# Nanobody mutations at a flavin reductase interface

The target is a flavin reductase from Micromonospora.

Target sequence: MISHQLGQPPDGPTPDRPRPYPLHATPHTPLRPMWCCRACGRPWPCPMARLLLKTEYEDNQIGLAIYLCGLFYEATRDLYRLNPDDAPAPADMFARFVAWGPHRRPIIRG

Starting nanobody, numbered sequentially rather than by an antibody scheme: QVQLQESGGGLVQPGGSLRLSCAASGFTVRSVMMSWVRQAPGEGREWVSSIFRRDGSTVYADSVKGRFTIARDNVKNTLYLLMDSLKSDDTAVYYCAKLGKLGPNVYIIAYWGQGTQVTVSS

Folding the sequences together gives this model.
């Protein structure tokens, strides 16, 4: 596995994040309430954000599903408040925020 | 062709005020949604405020509501951010951004400038 988290940050990831993300690179996270990517400006989730999230949740598909559904709810609320007259269909929002991520994991390990 | 040039940043004491300017060329600021976005050292970019194209209505991040005011001058084709009651947490590079729309509720940041540094010393 080439991309294991090469070296956790010096102090570990949870209790106190001792150093910024590498971390001075702009992360591919959502710029709310427009939901553009902070790094590339494309609609979030951008291709890089999708790749990074699938990698982070490789062994936790239920966790990914819960996280993306939360983002779907928050994005729907933000975008409605931003422009109430221009609401997309719920299916389009689900496809954008959720459908690309979680999958049923076979028992076979790769 | 499209250019955004921020100015007005500087060093200020907590509680102080600044006015940022963003001179735009290649498009009319009234014709698009314009935003201010900031980036603190070691952080990702954070949205600050936007002004809508049609009615000129404004929205603000909770962290700046009541302290910051976004405005535009359509004659000078310039976007402003008036910052009052500045705190150390407001230290960042501030960017002016032109937003585009690719479909219903699908936004893109089409352009942003080089930014102007705001430093609030404690």
């Amino acid at each position: 596995m080439i991309s294991h988290q090469l070296g956790q940050p010096p102090d570990g990831p949870t209790p106190d994040r001792p150093r910024p993300y590498p971390l001075h690179a702009t992360p591919h996270t959502p710029l709310r309430p427009m939901w553009c990517c902070r790094a590339c400006g494309r609609p979030w989730p951008c291709p890089m954000a999708r790749l990074l999230l699938k990698t982070e949740y490789e062994d936790n598909q239920i966790g990914l599903a819960i996280y993306l559904c939360g983002l779907f709810y928050e994005a729907t609320r933000d975008l409605y408040r931003l422009n109430p007259d221009d609401a997309p269909a719920p299916a389009d929002m689900f496809a954008r925020f959720v459908a690309w991520g979680p999958h049923r994991r076979p028992i076979i390990r790769g | 062709q499209v250019q955004l040039q921020e100015s007005g940043g500087g060093l200020v004491q907590p509680g102080g005020s600044l006015r940022l300017s963003c001179a735009a060329s290649g498009f009319t600021v009234r014709s698009v949604m314009m935003s201010w976005v900031r980036q603190a050292p070691g952080e990702g970019r954070e949205w600050v405020s936007s002004i809508f194209r049609r009615d000129g209505s404004t929205v603000y991040a909770d962290s700046v509501k009541g302290r910051f005011t976004i405005a535009r001058d359509n004659v000078k084709n310039t976007l402003y951010l008036l910052m009052d009651s500045l705190k150390s947490d407001d230290t960042a590079v501030y960017y002016c951004a032109k937003l585009g729309k690719l479909g219903p509720n699908v936004y893109i940041i089409a352009y942003w400038g080089q930014g102007t540094q705001v430093t609030v010393s404690s």

All structures here are computed, and each mutation's effect is inferred from the predicted interface rather than measured.

## 1. Tyrosine at position 35

With tyrosine in place of Ser35 in CDR1, the nanobody ranks far worse. The serine has no stable contact with the target, and the variant cannot be placed reliably, so contacts do not explain the loss. There may be too little room here for an aromatic ring. The starting sequence remains the working design.

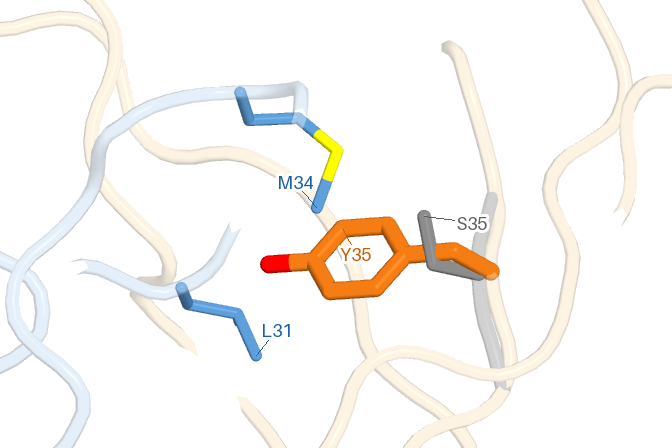
Tyrosine in place of Ser35, overlaid on the earlier pose, with the old side chain gray, the new one orange and target residues Leu31 and Met34 blue. Each close-up shows one of several predicted models, with close polar atoms joined by dashes; some don't hold up in repeat predictions, and the text doesn't count them.

## 2. Leucine at position 101

Leucine in place of Lys101 in CDR3 is predicted to be tolerated, with the ranking essentially unchanged. The lysine forms a salt bridge with target Asp86, whereas leucine finds no lasting partner. The binder also shifts, separating its Pro104 from target Pro88 and costing its Asn105 a backbone hydrogen bond to target Asp86. The salt bridge seems dispensable in this setting, but nothing is gained, so Lys101 stays.

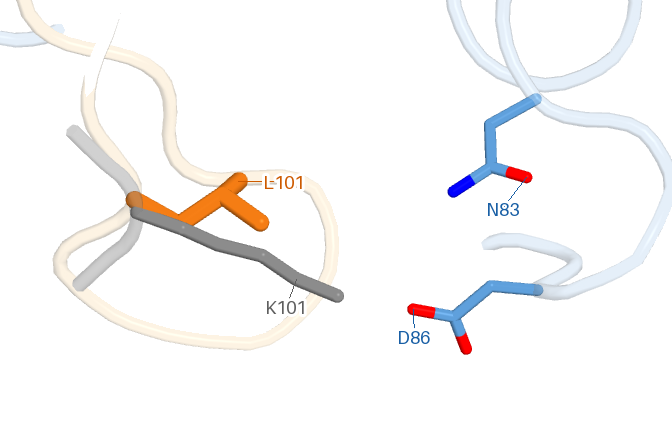
Leucine in place of Lys101, with target Asn83 and Asp86.

## 3. Tyrosine at position 99, lysine at 103

Two CDR3 mutations, tyrosine in place of Leu99 and lysine in place of Gly103, together rank worse. Originally, binder Leu99 only grazes target Met34, as binder Gly103 does target Asp86. Added bulk might disturb the loop, but the variant has no dependable modelled position and neither mutation can be singled out. Both are dropped.

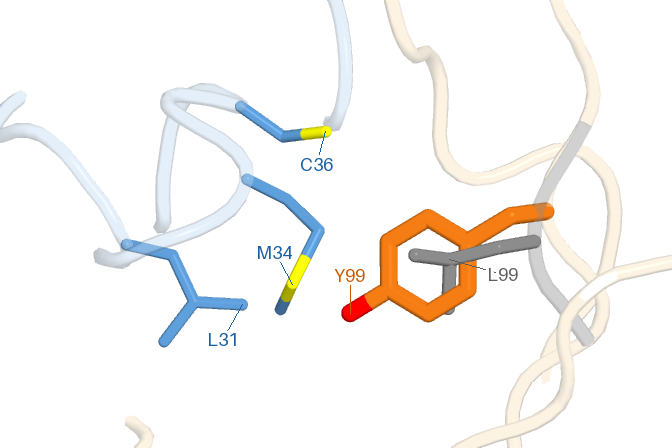
Tyrosine in place of Leu99, with target Leu31, Met34 and Cys36.

## 4. Histidine at position 103

The modelled interface deteriorates with histidine in place of Gly103. The glycine makes only marginal contact with target Asp86, and the prediction is too uncertain to assign histidine any partners. Since both variants with a side chain here lose ground, CDR3 may need glycine's small size or backbone freedom. Gly103 is retained.

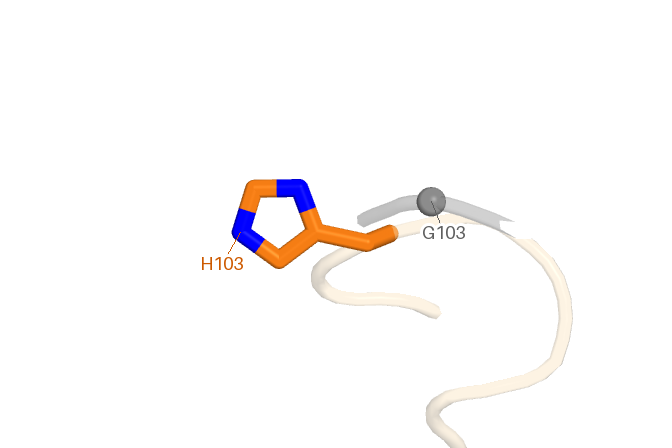
Histidine in place of Gly103, with no target residue near enough to draw.

## 5. Phenylalanine at position 102, tyrosine at 106

Phenylalanine in place of Leu102, combined with tyrosine in place of Val106, is predicted to be damaging. Both original CDR3 side chains rest against target Pro43, while the variant has no clear binding arrangement. Two aromatic rings may crowd a surface that suits smaller aliphatic groups, although either mutation alone could be responsible. The working design is unchanged.

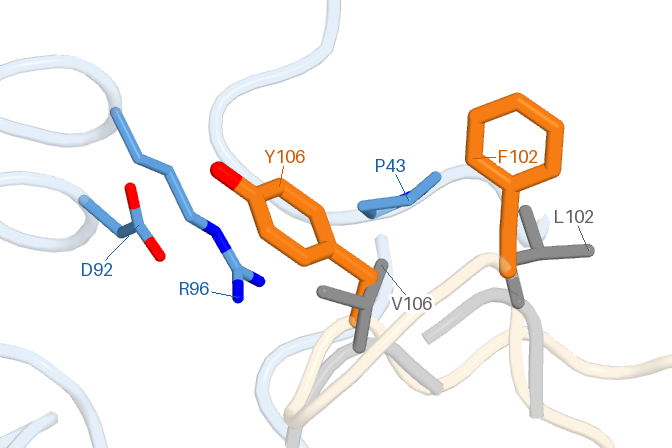
Phenylalanine in place of Leu102 and tyrosine in place of Val106, with target Pro43, Asp92 and Arg96.

## 6. Glycine at position 105, arginine at 108

With glycine in place of Asn105 and arginine in place of Ile108, both in CDR3, the modelled interface improves. Glycine gives up the asparagine's packing against target Leu79 and Pro88, but its backbone hydrogen bonds to target Arg96 and to the backbone of target Asp86. Arginine lies against target Arg42, as isoleucine does.

The pose adjusts, bringing binder Phe52 against target Asn83, while binder Pro104 and Ile109 lose their packing with target Pro88 and Gly41, respectively. Glycine may let the loop backbone fit the target more comfortably, but this trial cannot divide the credit. Both mutations enter the working design.

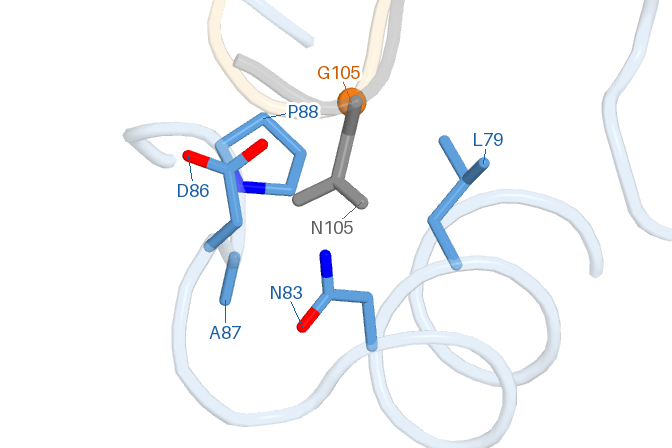
Glycine in place of Asn105, with target Leu79, Asn83, Asp86, Ala87 and Pro88.

## 7. Valine at position 107

Valine in place of Tyr107 in CDR3 is predicted to destabilize the complex severely. The tyrosine spans a hydrophobic patch formed by target Met34, Leu79 and Leu82, of which valine reaches only Met34. The binder also moves, and its framework Val37 parts from target Leu31. Hydrophobic character without the ring's reach appears insufficient, and Tyr107 stays.

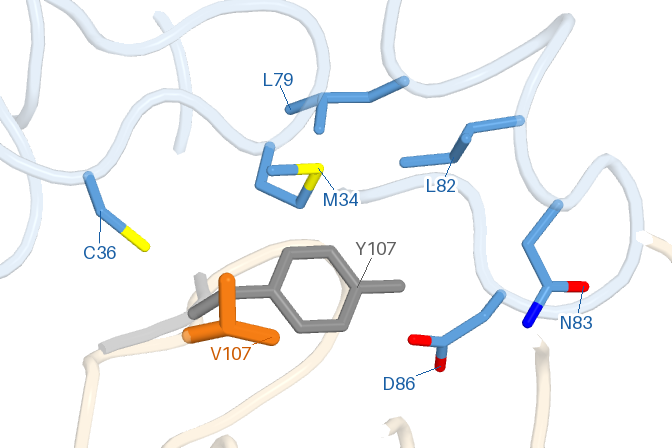
Valine in place of Tyr107, with target residues including Met34, Leu79 and Leu82.

## 8. Valine at position 50, asparagine at 107

A variant with valine in place of Ser50 in CDR2 and asparagine in place of Tyr107 in CDR3 ranks far worse. In the shifted pose, position 50 trades a glancing contact with target Met34 for one with target Leu82. Asparagine hydrogen bonds to the backbone of target Met34 but reproduces none of the tyrosine's packing. Given trial 7, that loss is the likelier cause, though the mutations are not separated here. Neither is kept.

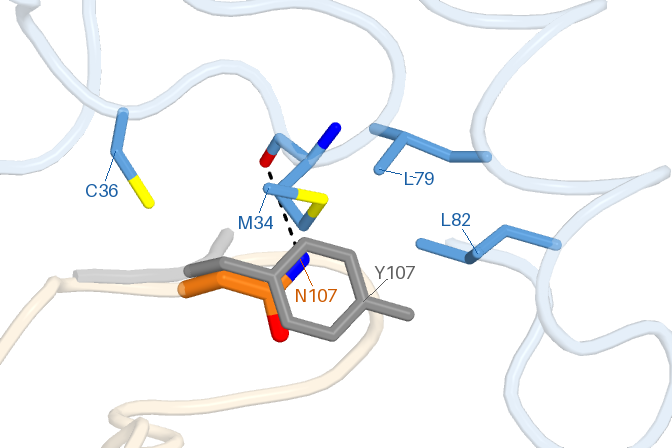
Asparagine in place of Tyr107, with the earlier binder overlaid on the new pose beside target Met34, Cys36, Leu79 and Leu82.

## 9. Serine at position 107

Serine in place of Tyr107 makes the modelled interface deteriorate sharply. No trustworthy pose emerges from which to read new contacts. Serine keeps a hydroxyl group but presumably cannot cover target Met34, Leu79 and Leu82 as the ring does. The working design keeps its tyrosine.

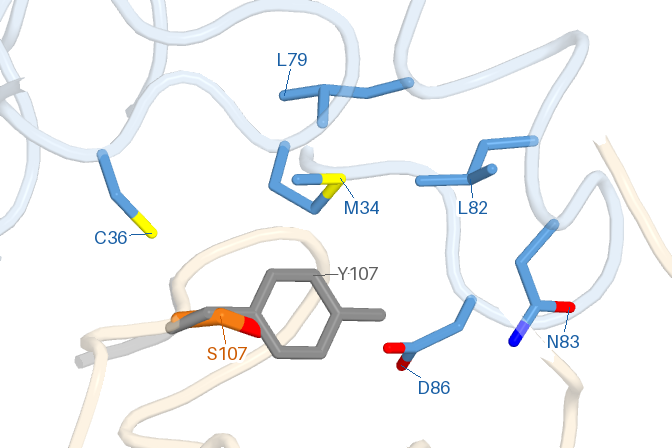
Serine in place of Tyr107, with nearby target residues including Met34, Leu79 and Leu82.

## 10. Alanine at position 107

Alanine in place of Tyr107 is predicted to be highly damaging. Only a methyl group remains of the side chain that bridges the target's hydrophobic patch, and the binder's placement becomes uncertain. Smaller residues fare poorly here whether polar or nonpolar, which suggests that the broad aromatic surface matters. The mutation is discarded.

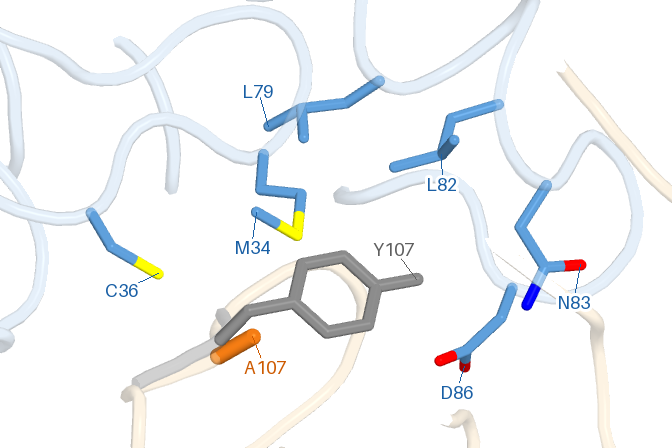
Alanine in place of Tyr107, with target Met34, Leu79 and Leu82 among the residues drawn.

## 11. Proline at position 53

Proline in place of Arg53 in CDR2 ranks better. Neither residue makes a persistent contact with the target, so the gain has no direct explanation at the interface. Proline restricts the backbone and might steady a useful loop shape, or removing the positive charge might help. Pro53 joins the working design.

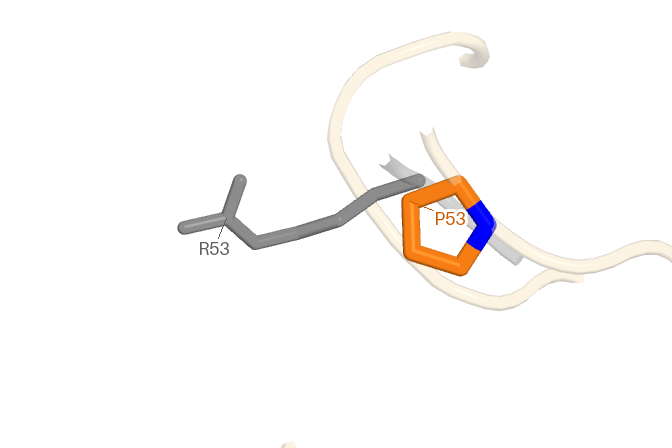
Proline in place of Arg53, with no target residue within drawing range.

## 12. Asparagine at position 52

Asparagine in place of Phe52 in CDR2 is predicted to stabilize the complex. Phenylalanine simply leans on target Leu82 and Asn83. Asparagine still packs against Asn83, and hydrogen bonds both to it and to the backbone of Leu82. An amide seems better matched to this polar rim of the hydrophobic patch.

As the pose shifts, binder Tyr107 gains a hydrogen bond to target Asp86. Binder Asp55 also approaches target Asp85, a potentially repulsive pairing that the gains apparently outweigh. Asn52 is carried forward.

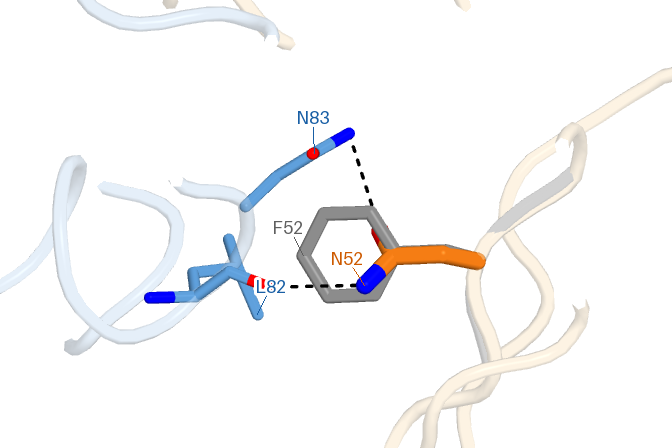
Asparagine in place of Phe52, with the earlier binder overlaid on the new pose beside target Leu82 and Asn83.

## 13. Asparagine at position 105

Putting asparagine back in place of Gly105 in CDR3 ranks far worse. Asparagine keeps backbone hydrogen bonds to target Asp86 and Arg96 and touches target Pro88, but lacks glycine's backbone-to-backbone bond with Asp86. In the altered pose, target Asp86 also loses its packing with binder Lys101 and its hydrogen bond with binder Tyr107, while binder Leu99 settles against target Met34.

This trial isolates one of the mutations from trial 6 and shows that glycine matters in the working design, probably by allowing a close fit around target Asp86. Gly105 stays.

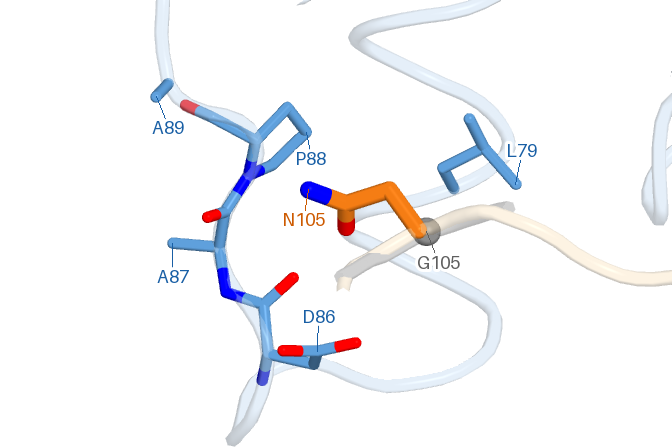
Asparagine in place of Gly105, with target Leu79, Asp86, Ala87, Pro88 and Ala89.

## 14. Glycine at position 54

Glycine in place of Arg54 in CDR2 leaves the ranking about level. The pose moves, but neither residue engages the target consistently, so the arginine side chain probably contributes little. With no predicted advantage to the change, the working design keeps Arg54.

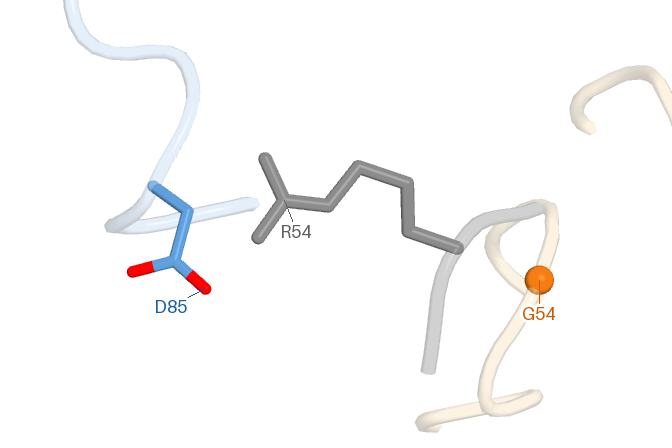
Glycine in place of Arg54, with target Asp85.

## 15. Aspartate at position 107, leucine at 109

Aspartate in place of Tyr107 and leucine in place of Ile109, both in CDR3, are together predicted to destabilize the complex greatly. The tyrosine covers the hydrophobic patch and hydrogen bonds to target Asp86. The isoleucine sits against target Cys36 and Gly41 and pairs its backbone with that of Gly41.

The variant cannot be positioned with confidence. A short, negative side chain is plausibly a poor match for a nonpolar patch near target Asp86, while the leucine's own effect is unknown. Both mutations are rejected.

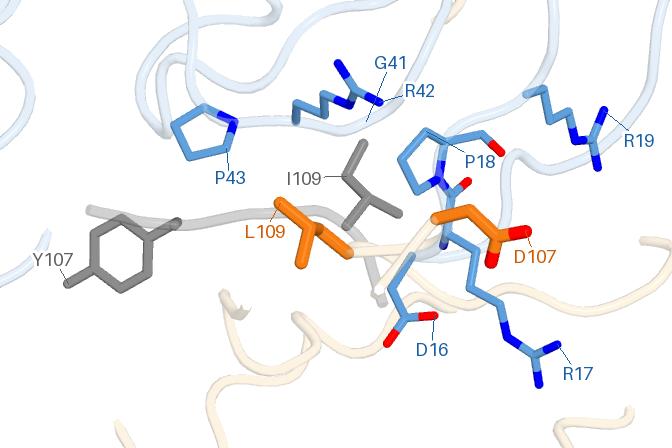
Aspartate in place of Tyr107 and leucine in place of Ile109, overlaid on the earlier pose, with target residues including Asp16, Gly41, Arg42 and Pro43.

## 16. Leucine at position 33

The nanobody ranks worse with leucine in place of Met33 in CDR1. Both side chains press against target Leu82, so the contacts do not account for the difference. Flexible, unbranched methionine may follow that surface more closely, and it is retained.

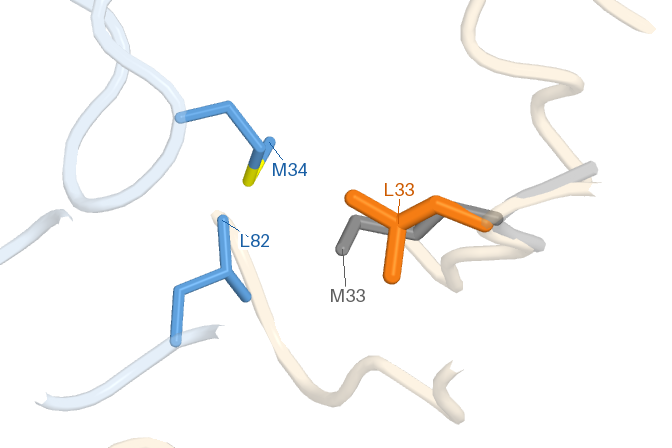
Leucine in place of binder Met33, with target Met34 and Leu82.

## The final design

The best design is the one from trial 12, which differs from the start by Asn52, Pro53, Gly105 and Arg108. It ranks far better than the starting nanobody, and its interface is predicted with confidence.

Final sequence: QVQLQESGGGLVQPGGSLRLSCAASGFTVRSVMMSWVRQAPGEGREWVSSINPRDGSTVYADSVKGRFTIARDNVKNTLYLLMDSLKSDDTAVYYCAKLGKLGPGVYRIAYWGQGTQVTVSS

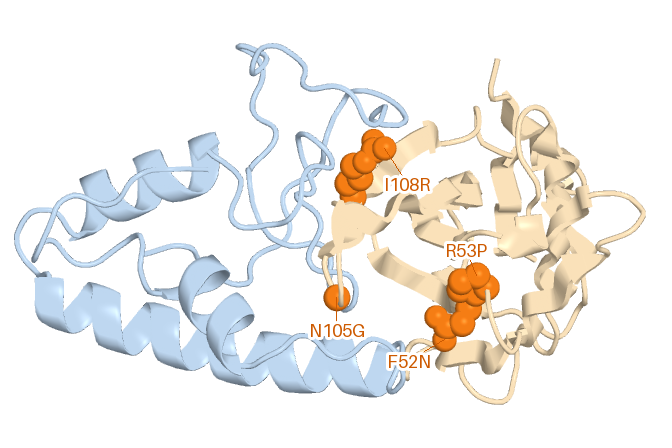
The whole final complex, with the target pale blue, the binder pale orange and the side chains that differ from the start as orange spheres.

## What this target wants from a binder

The predictions favor a CDR3 that lays a large aromatic side chain, Tyr107, across target Met34, Leu79 and Leu82, with glycine at 105 bringing the binder's backbone against target Asp86 and Arg96. In CDR2 they favor a hydrogen-bonding amide at 52, facing target Leu82 and Asn83, and proline at 53, which seems to act indirectly. In CDR1, methionine is preferred to leucine at 33.

Other modelled contacts are not tested individually. The binder's aliphatic Leu102 and Val106 meet target Pro43, its Ile109 meets target Cys36 and Gly41, and its Val59 meets target Leu82. Binder Arg108 forms a salt bridge with target Asp16 in the final model. From the framework, Trp47 rests on target Pro33 and Met34, and Arg45 hydrogen bonds with target Arg38.

The binder tolerates leucine at 101 and glycine at 54, without benefit. The predictions disfavor histidine at 103 and the bulkier pairs tried at 99 and 103 and at 102 and 106. They weigh most heavily against tyrosine at 35, a return to asparagine at 105, and every smaller replacement tried for Tyr107.